Fitting a nanobody to the strands of a bacterial hydrolase

A binding site built from β-strands poses two chemical problems at once. Its exposed backbone groups need hydrogen-bond partners at the right distance and angle, while its greasy side chains need cover from water. On this target, a hydrolase from Bacillaceae (possibly a single domain of it), valine, leucine and phenylalanine lay among polar residues, and a nanobody had to accommodate both kinds.

Target sequence: MRREECEDCRKKSESKHRCKGCACDQFRKLSTNTEVDLFLSGGTILEDLVFVNFDEKNCCAFFNSEREGGQLIVVDCQFVQAIGFEAD

Starting nanobody: QVQLQESGGGLVQAGGSLRLSCAASAALSRFAYFGWYRQAPGKERAAAAAATTGGGGTAADSVKGRFTISRDNAKNTVYLQMNSLKPEDTAVYYCAAAERLGTYEQYWGQGTQVTVSS

A model of the two together, with the target as the first chain:
């Protein structure tokens, strides 16, 4: 429950909003055009995605996919369990 | 079954502006994100601009600063404002929407032609 911010860190945490999780940290550092596979909570696997950018304010990572003749895939970084960097 | 219908395309001179509309047959609150895609002659379809319902978004480098996505929830309509149009913006523009993040499933419109003349 990310809406219950019980900690009062007025000077440092107050102005910072961070999506929590290892994958979110990775997306903050990921270079545009990096090719990845994403393993989501619930078992869904999204393959051969190309990273576009990360909207940290909303925890949304954007990827290009060639499926269906080309489409953008939007993922909540907090629901990513694993990132594959050289998957086929 | 959700239907998306684009409108507002047409012929415009370079430097001009157009606003595309995408009317949805359902409340926009059903969708997690919306996207505008374009397919130029002889090229693959590519995302031009997209936004989540929470307000975050992305735009292709070629249109950054010139195209703005917005919406009117009361009218169930998503817009693409296109400014400073260039001949290379000539394409069929498609609206798409997804009900969930992390999925390939999207609803697509039929497309509207935008032609930018020199």
């Amino acid at each position: 429950m990310r809406r219950e911010e019980c900690e009062d860190c007025r000077k440092k945490s107050e102005s910072k909003h961070r999506c929590k999780g290892c994958a979110c940290d990775q997306f903050r550092k990921l270079s545009t055009n990096t090719e990845v596979d994403l393993f989501l909570s619930g078992g869904t696997i999204l393959e051969d995605l190309v990273f576009v950018n990360f909207d940290e304010k909303n925890c949304c990572a954007f990827f290009n996919s060639e499926r269906e003749g080309g489409q953008l895939i939007v993922v909540d970084c907090q629901f990513v369990q694993a990132i594959g960097f050289e998957a086929d | 079954q959700v239907q998306l219908q684009e409108s507002g395309g047409g012929l415009v001179q370079a430097g001009g502006s157009l606003r595309l509309s995408c009317a949805a047959s359902a409340a926009l609150s059903r969708f997690a994100y919306f996207g505008w895609y374009r397919q130029a002659p002889g090229k693959e379809r590519a995302a031009a601009a997209a936004a989540t319902t929470g307000g975050g978004g992305t735009a292709a480098d070629s249109v950054k600063g010139r195209f703005t996505i917005s919406r009117d929830n009361a009218k169930n309509t998503v817009y693409l404002q296109m400014n400073s149009l260039k001949p290379e913006d000539t394409a069929v523009y498609y609206c798409a929407a997804a009900e969930r993040l992390g999925t390939y499933e999207q609803y697509w419109g039929q497309g509207t032609q935008v032609t930018v003349s020199s």

All structures and outcomes here came from computation, with nothing measured at the bench.

In the starting model, the nanobody met the target with its three binding loops, CDR1 to CDR3, and part of its framework. A script made each candidate by mutating the incumbent, the best design up to that point. Mutations were carried forward only when a candidate ranked higher. Every mutated position belongs to the nanobody, and target residues are labelled as such.

1. G54T and Y104E changed two loops. Gly54 in CDR2 grazed target Asn58. Tyr104 in CDR3 lay against target Leu46, Arg67 and Ile73, hydrogen-bonded to the backbone of target Glu47, and used its own backbone to bond to target Gln71. The candidate ranked far lower than the starting design. It had no reliable modelled placement, so the cost of losing the ring could not be separated from that of replacing the glycine.

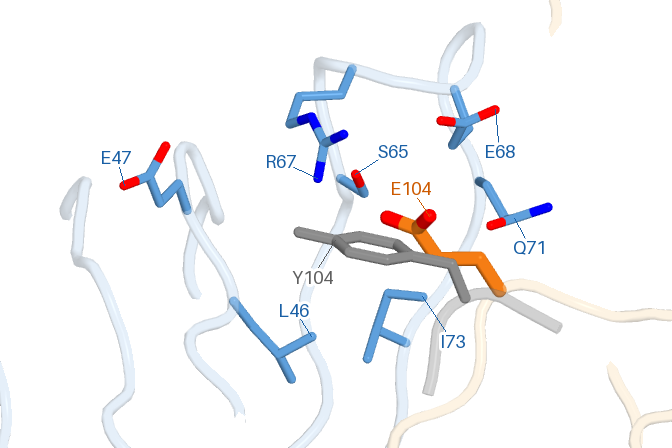
Y104E near target Leu46, Arg67 and Ile73, with the old side chain gray, the new one orange and target residues blue. Dashes in these pictures mark polar contacts in a single prediction; the text follows the consensus of the predictions, so the two can differ.

2. Y33F and G54Y accompanied Y104E. Tyr33 in CDR1 rested on target Val74 and hydrogen-bonded to the backbone of target Leu72, while Gly54 and Tyr104 had the contacts just described. Predicted binding was greatly reduced. With no trustworthy complex to inspect, the blame could not be divided among the three mutations.

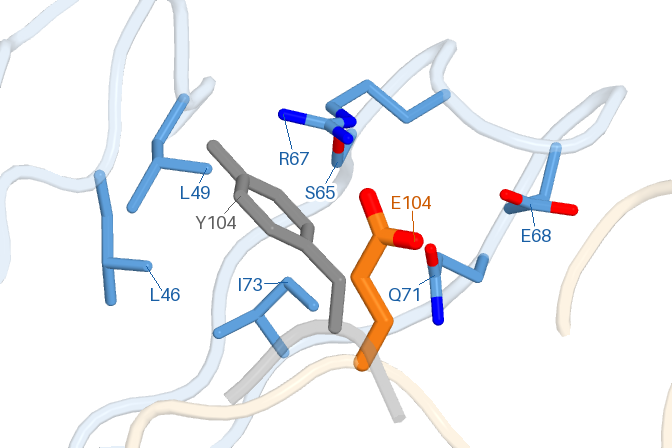
Y104E overlaid on the earlier pose, beside target Leu46, Arg67 and Ile73.

3. Y33A cut away the ring beside target Leu72 and Val74, G54D placed an acid near target Asn58, and T103Y enlarged a CDR3 residue that brushed target Ile73. This came out far behind in the prediction. The new contacts were uncertain, though alanine may have been too small to cover the target's hydrophobic patch.

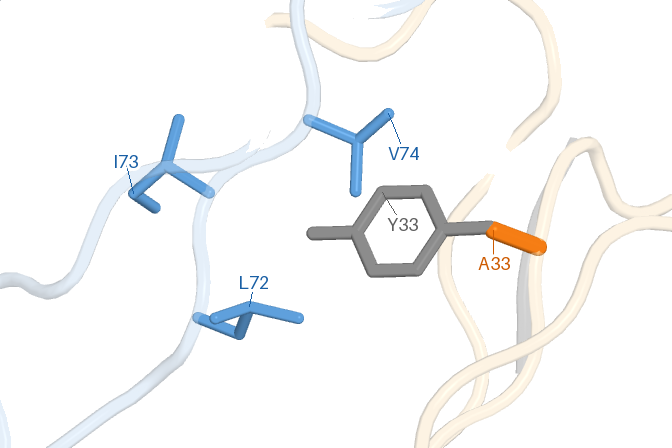
Y33A on the earlier pose, with target Leu72, Ile73 and Val74.

4. Y33R replaced the tyrosine over target Val74, and G56L replaced a CDR2 glycine that skimmed target Asp55, Asn58 and Phe62. Predicted affinity was much lower, and no convincing pose emerged. A charge beside nonpolar side chains could have been costly, as could crowding at position 56.

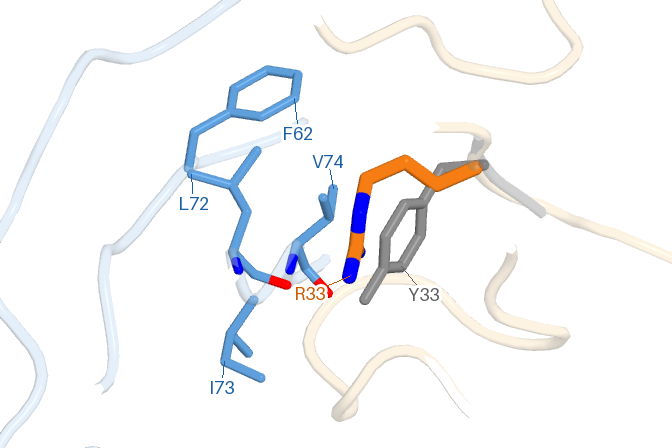
Y33R on the earlier pose, near target Phe62, Leu72 and Val74.

5. G55Q, L101F and G102F all added bulk. Gly55 in CDR2 scarcely reached target Asn58. In CDR3, Leu101 leaned on target Val74, Val75 and Asp76, and Gly102 shared a backbone-to-backbone hydrogen bond with that same Val74. The candidate ranked far lower and could not be placed with confidence. Two adjacent rings might have disturbed the close approach of the backbones.

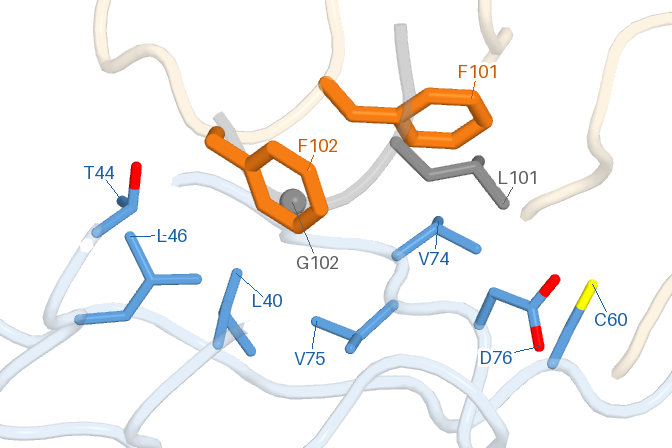
G102F and L101F beside target Leu46, Val74, Val75 and Asp76.

6. Y33N and Y104H exchanged two contacting tyrosines, one on target Val74 and the other on target Leu46, Arg67 and Ile73, for smaller polar residues. Predicted binding was reduced. The model offered no dependable contacts, but asparagine was plausibly a poor partner for the valine.

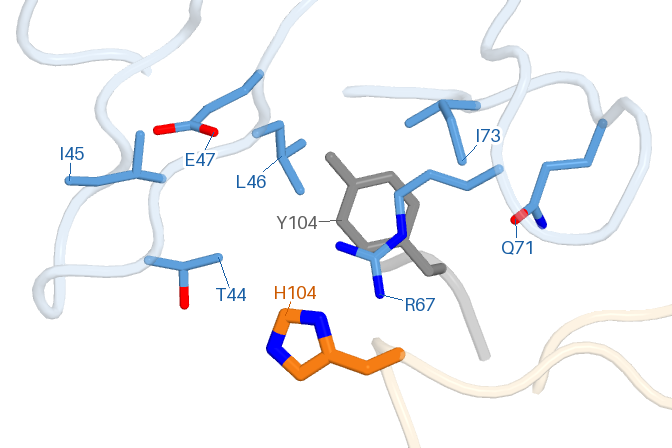
Y104H superimposed on the earlier pose, among target Leu46, Glu47 and Arg67.

7. T58S removed a methyl group from the CDR2 threonine lying against target Phe62, and Y104N removed the ring beside target Leu46 and Ile73. The pair came out far behind in the prediction, with the pose unresolved. Serine may have offered the phenylalanine too little nonpolar surface, although its effect was not isolated.

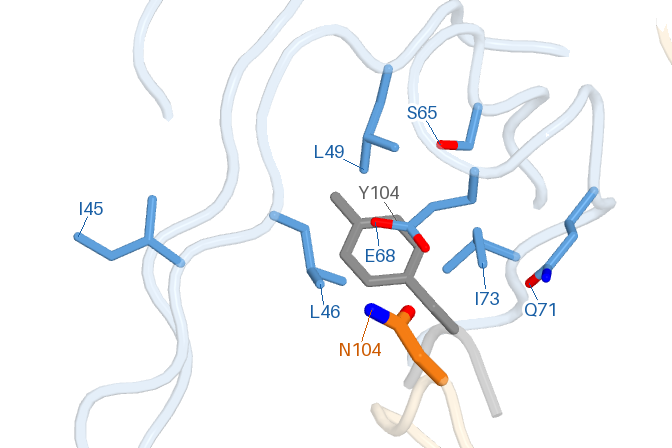
Y104N with target Leu46, Gln71 and Ile73.

8. G55K and G56V gave side chains to two CDR2 glycines that lightly touched the target around Asn58. Predicted affinity was far lower, and no clear arrangement was found. Since little direct contact was at stake, the glycines probably mattered for loop shape or clearance. Glycine can adopt backbone angles that strain other residues, especially branched ones such as valine.

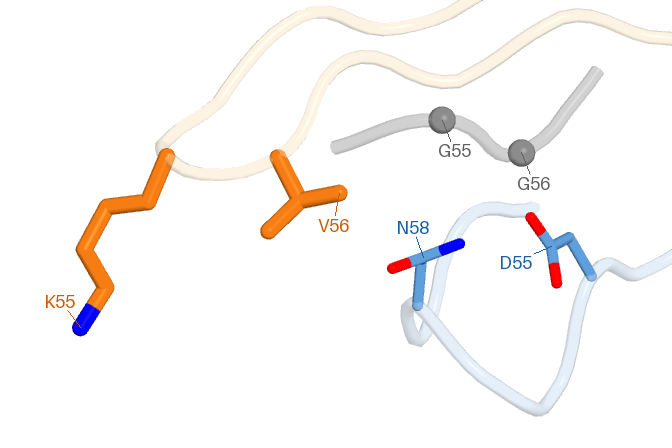
G55K and G56V on the earlier pose, next to target Asp55 and Asn58.

9. T58N altered the contact with target Phe62, while Y104D put a short acid in place of the ring on target Leu46, Arg67 and Ile73. This candidate ranked much lower. No reliable structure explained why, but one possibility was that asparagine's amide suited the phenylalanine less well than threonine had.

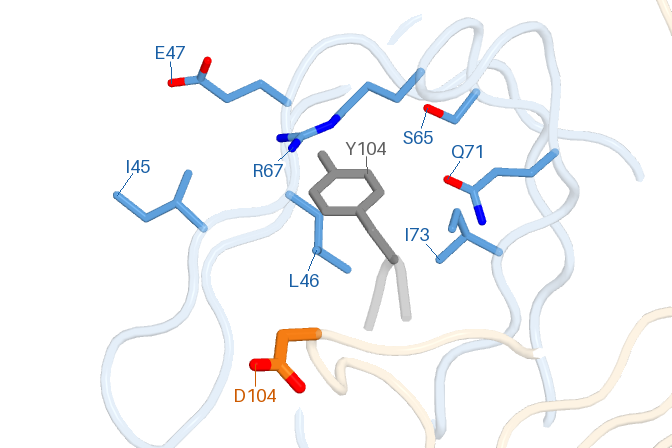
Y104D overlaid on the earlier pose, near target Leu46, Glu47 and Arg67.

10. G54L, G55L and G56P rewrote three consecutive glycines, each at the fringe of target Asn58. Predicted binding was sharply reduced, and the placement was uncertain. Proline restricts the backbone and leucines need room, so the CDR2 turn may have lost its shape.

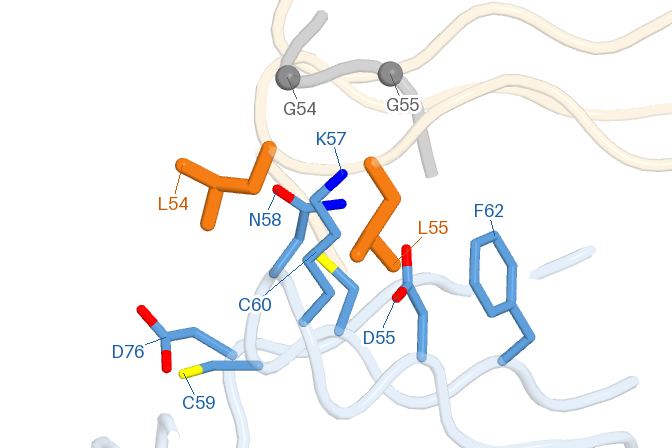
G55L and G54L on the earlier pose, by target Asp55, Asn58 and Phe62.

11. Y33F removed the hydroxyl from the tyrosine that bonded to the backbone of target Leu72 and touched target Val74. T53R changed a CDR2 residue with no persistent target contact. The candidate came out ahead in the prediction and became the incumbent, keeping both mutations. Phe33 nestled against both target Leu72 and Val74, while Arg53 found no steady partner. A purely hydrophobic side chain seemed to suit this patch, though an indirect effect of the arginine remained possible. Y33F had also appeared in candidate 2, suggesting that its companions caused that loss.

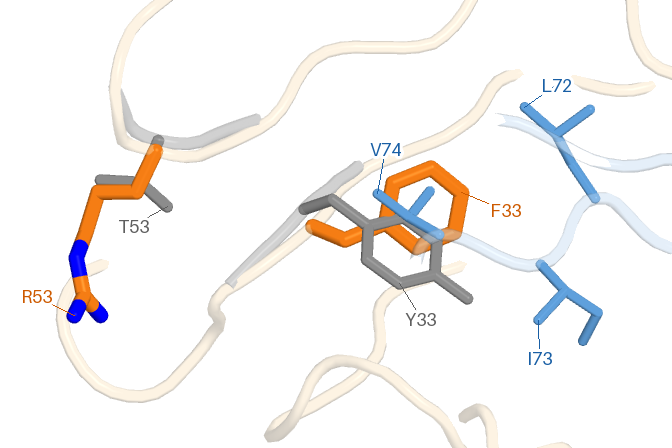
Y33F and T53R with target Leu72, Ile73 and Val74.

12. F33V shrank the residue on target Leu72 and Val74. A98S changed a CDR3 alanine without a steady contact, and Y104D replaced the tyrosine that engaged target Leu46, Glu47, Arg67, Gln71 and Ile73. The candidate ranked far higher, and all three mutations passed into the new incumbent. The pose shifted. Val33 still covered target Leu72 and Val74, Ser98 grazed target Gln71, and Asp104 kept only the bond from its backbone to that glutamine. In the framework, Tyr37 gave up packing against target Gln71 and gained packing and a hydrogen bond with target Asn64. Nanobody Arg45 moved its hydrogen bonding from the backbone of target Glu68 and Gly70 to that of Gly69. Because Y104D had been part of a large loss in candidate 9, the gain probably depended on the combination and its new seating.

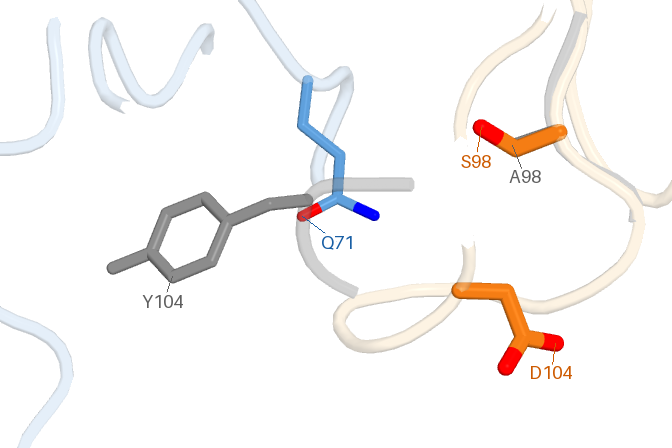
Y104D and A98S near target Gln71, with the previous nanobody superimposed on the candidate's pose.

13. A50W, T52I and G57K all lay in CDR2. Ala50 sat against target Phe62 and Leu72, Thr52 met target Phe62 and Val74, and the backbone of Gly57 bonded to target Asp55. Predicted affinity was far lower than the incumbent's, with no credible pose. Tryptophan may have overfilled a space that alanine already fitted, though either other mutation could have contributed.

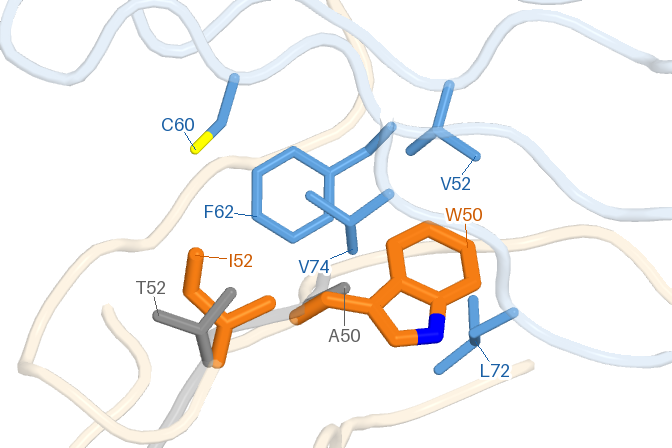
T52I and A50W on the earlier pose, facing target Phe62, Leu72 and Val74.

14. T58I replaced the threonine now resting on target Asn53 and Phe62, and L101W enlarged the leucine on target Val74. This came out far behind in the prediction. The contacts could not be established. Isoleucine might have matched the partly polar surroundings poorly, or tryptophan might have lacked room.

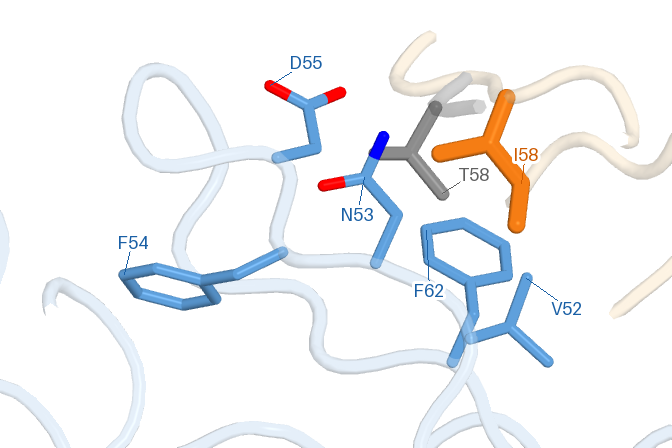
T58I beside target Asn53, Asp55 and Phe62.

15. T58M and L101Y revisited the same contacts, at target Asn53 and Phe62 and at target Val74. Predicted binding was again greatly reduced, without a dependable pose. The result fitted a preference for compact threonine at 58, difficulty housing a ring at 101, or both.

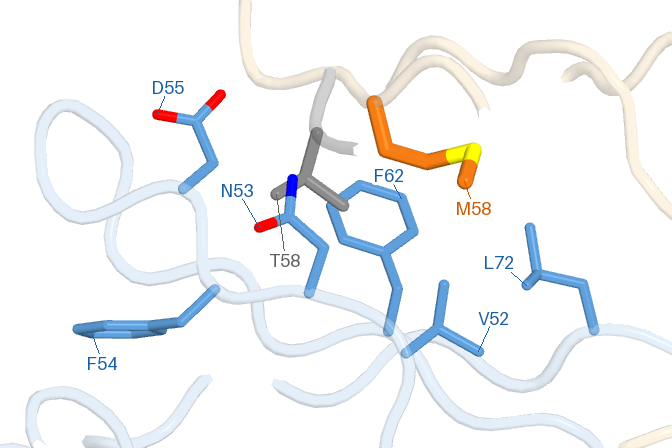
T58M among target Asn53, Phe62 and Leu72.

16. G56R put a long cation where glycine had skimmed target Asp55, Asn58 and Phe62. E105D shortened a CDR3 acid in marginal contact with target Gln71. The candidate ranked far lower, and its geometry remained unsettled. Any attraction to the target's aspartate was apparently insufficient, perhaps because the loop needed glycine.

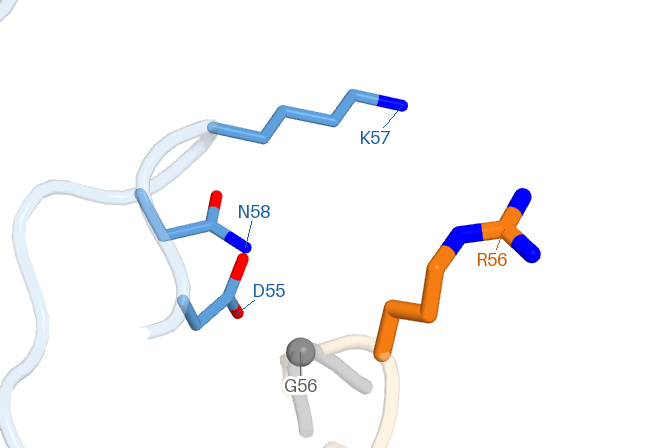
G56R overlaid on the earlier pose, near target Asp55, Lys57 and Asn58.

17. A59Q, T103N and Q106H came together. The backbone of Ala59 in CDR2 bonded to target Asn53, and Thr103 brushed target Gln71. Gln106 in CDR3 lay along that glutamine and hydrogen-bonded to the backbone of target Gly70 and Leu72. Predicted affinity was much lower. No firm pose was available, but histidine's rigid ring may have been unable to reproduce the bonds made by the flexible amide.

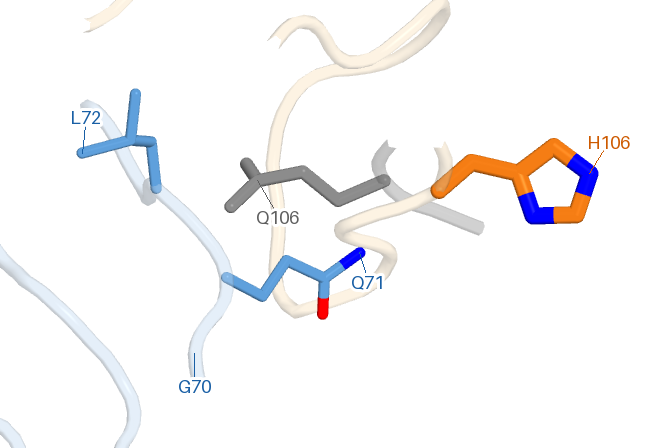
Q106H on the earlier pose, with target Gly70, Gln71 and Leu72.

18. L101A trimmed the leucine on target Val74, and G102Y added a ring where glycine had lightly touched target Gln71, Leu72 and Ile73. Predicted binding was essentially unchanged, so the incumbent stayed. Ala101 only grazed target Gln71 and Ile73, while Tyr102 settled against target Leu46. The new packing may have offset what was lost.

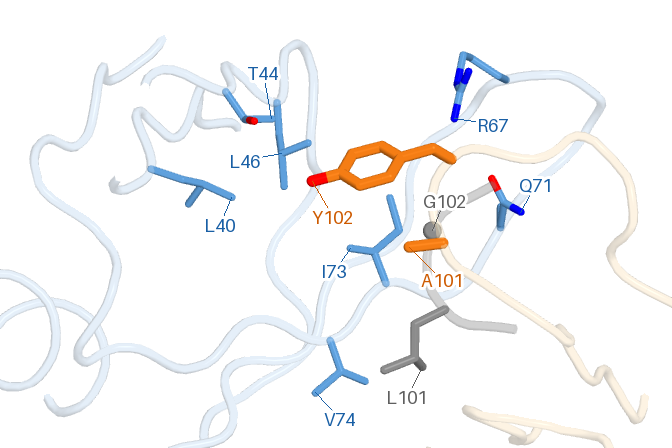
G102Y and L101A near target Leu46, Ile73 and Val74.

19. A51F enlarged a CDR2 alanine at the edge of target Phe62, and G56K replaced the glycine near target Asp55, Asn58 and Phe62. D104N neutralized the residue whose backbone bonded to target Gln71. The candidate came out far behind in the prediction and had no reliable placement. Asparagine could in principle make the same backbone bond, so added bulk in CDR2 was a plausible cause, although the charge changes could also have mattered.

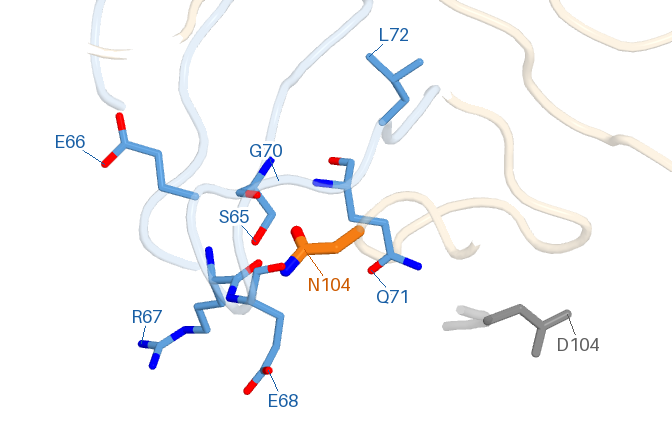
D104N superimposed on the earlier pose, beside target Arg67, Gly70 and Gln71.

Candidate 12 was the best design overall. It carried Y33V, T53R, A98S and Y104D relative to the start and ranked far higher, with moderate confidence in its predicted interface.

Final nanobody: QVQLQESGGGLVQAGGSLRLSCAASAALSRFAVFGWYRQAPGKERAAAAAATRGGGGTAADSVKGRFTISRDNAKNTVYLQMNSLKPEDTAVYYCAASERLGTDEQYWGQGTQVTVSS

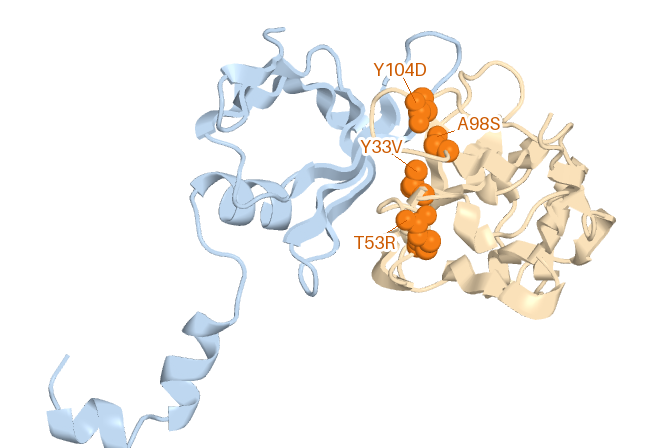
The whole final complex, with the target pale blue, the nanobody pale orange and the side chains changed by Y33V, T53R, A98S and Y104D as orange spheres.

The predictions favored compact cover for the target's Phe62, Leu72 and Val74, supplied by nanobody Val33, Ala50, Thr52, Thr58 and Leu101. Position 33 did best with a nonpolar side chain larger than alanine. At 58, threonine's mix of methyl and hydroxyl seemed to suit a surface shared by target Asn53 and Phe62.

Around that patch, the preferred model relied on hydrogen bonds. Nanobody Gln106 and Arg45 reached the target's backbone between Gly69 and Leu72, Tyr37 bonded to target Asn64, and framework Asp61 engaged target Thr32 and Asn53. Nanobody positions 57, 59 and 104 bonded through their own backbones, and 104 needed no aromatic ring in the shifted pose.

The predictions disfavored every candidate that replaced a glycine from 54 to 57, replaced Thr58, put an aromatic ring at 101, or put alanine, asparagine or arginine at 33. None of these mutations was tested alone, so the warnings apply to combinations. Overall, the predictions favored a glycine-rich CDR2, modestly sized side chains over the hydrophobic patch, and polar partners for the target's backbone.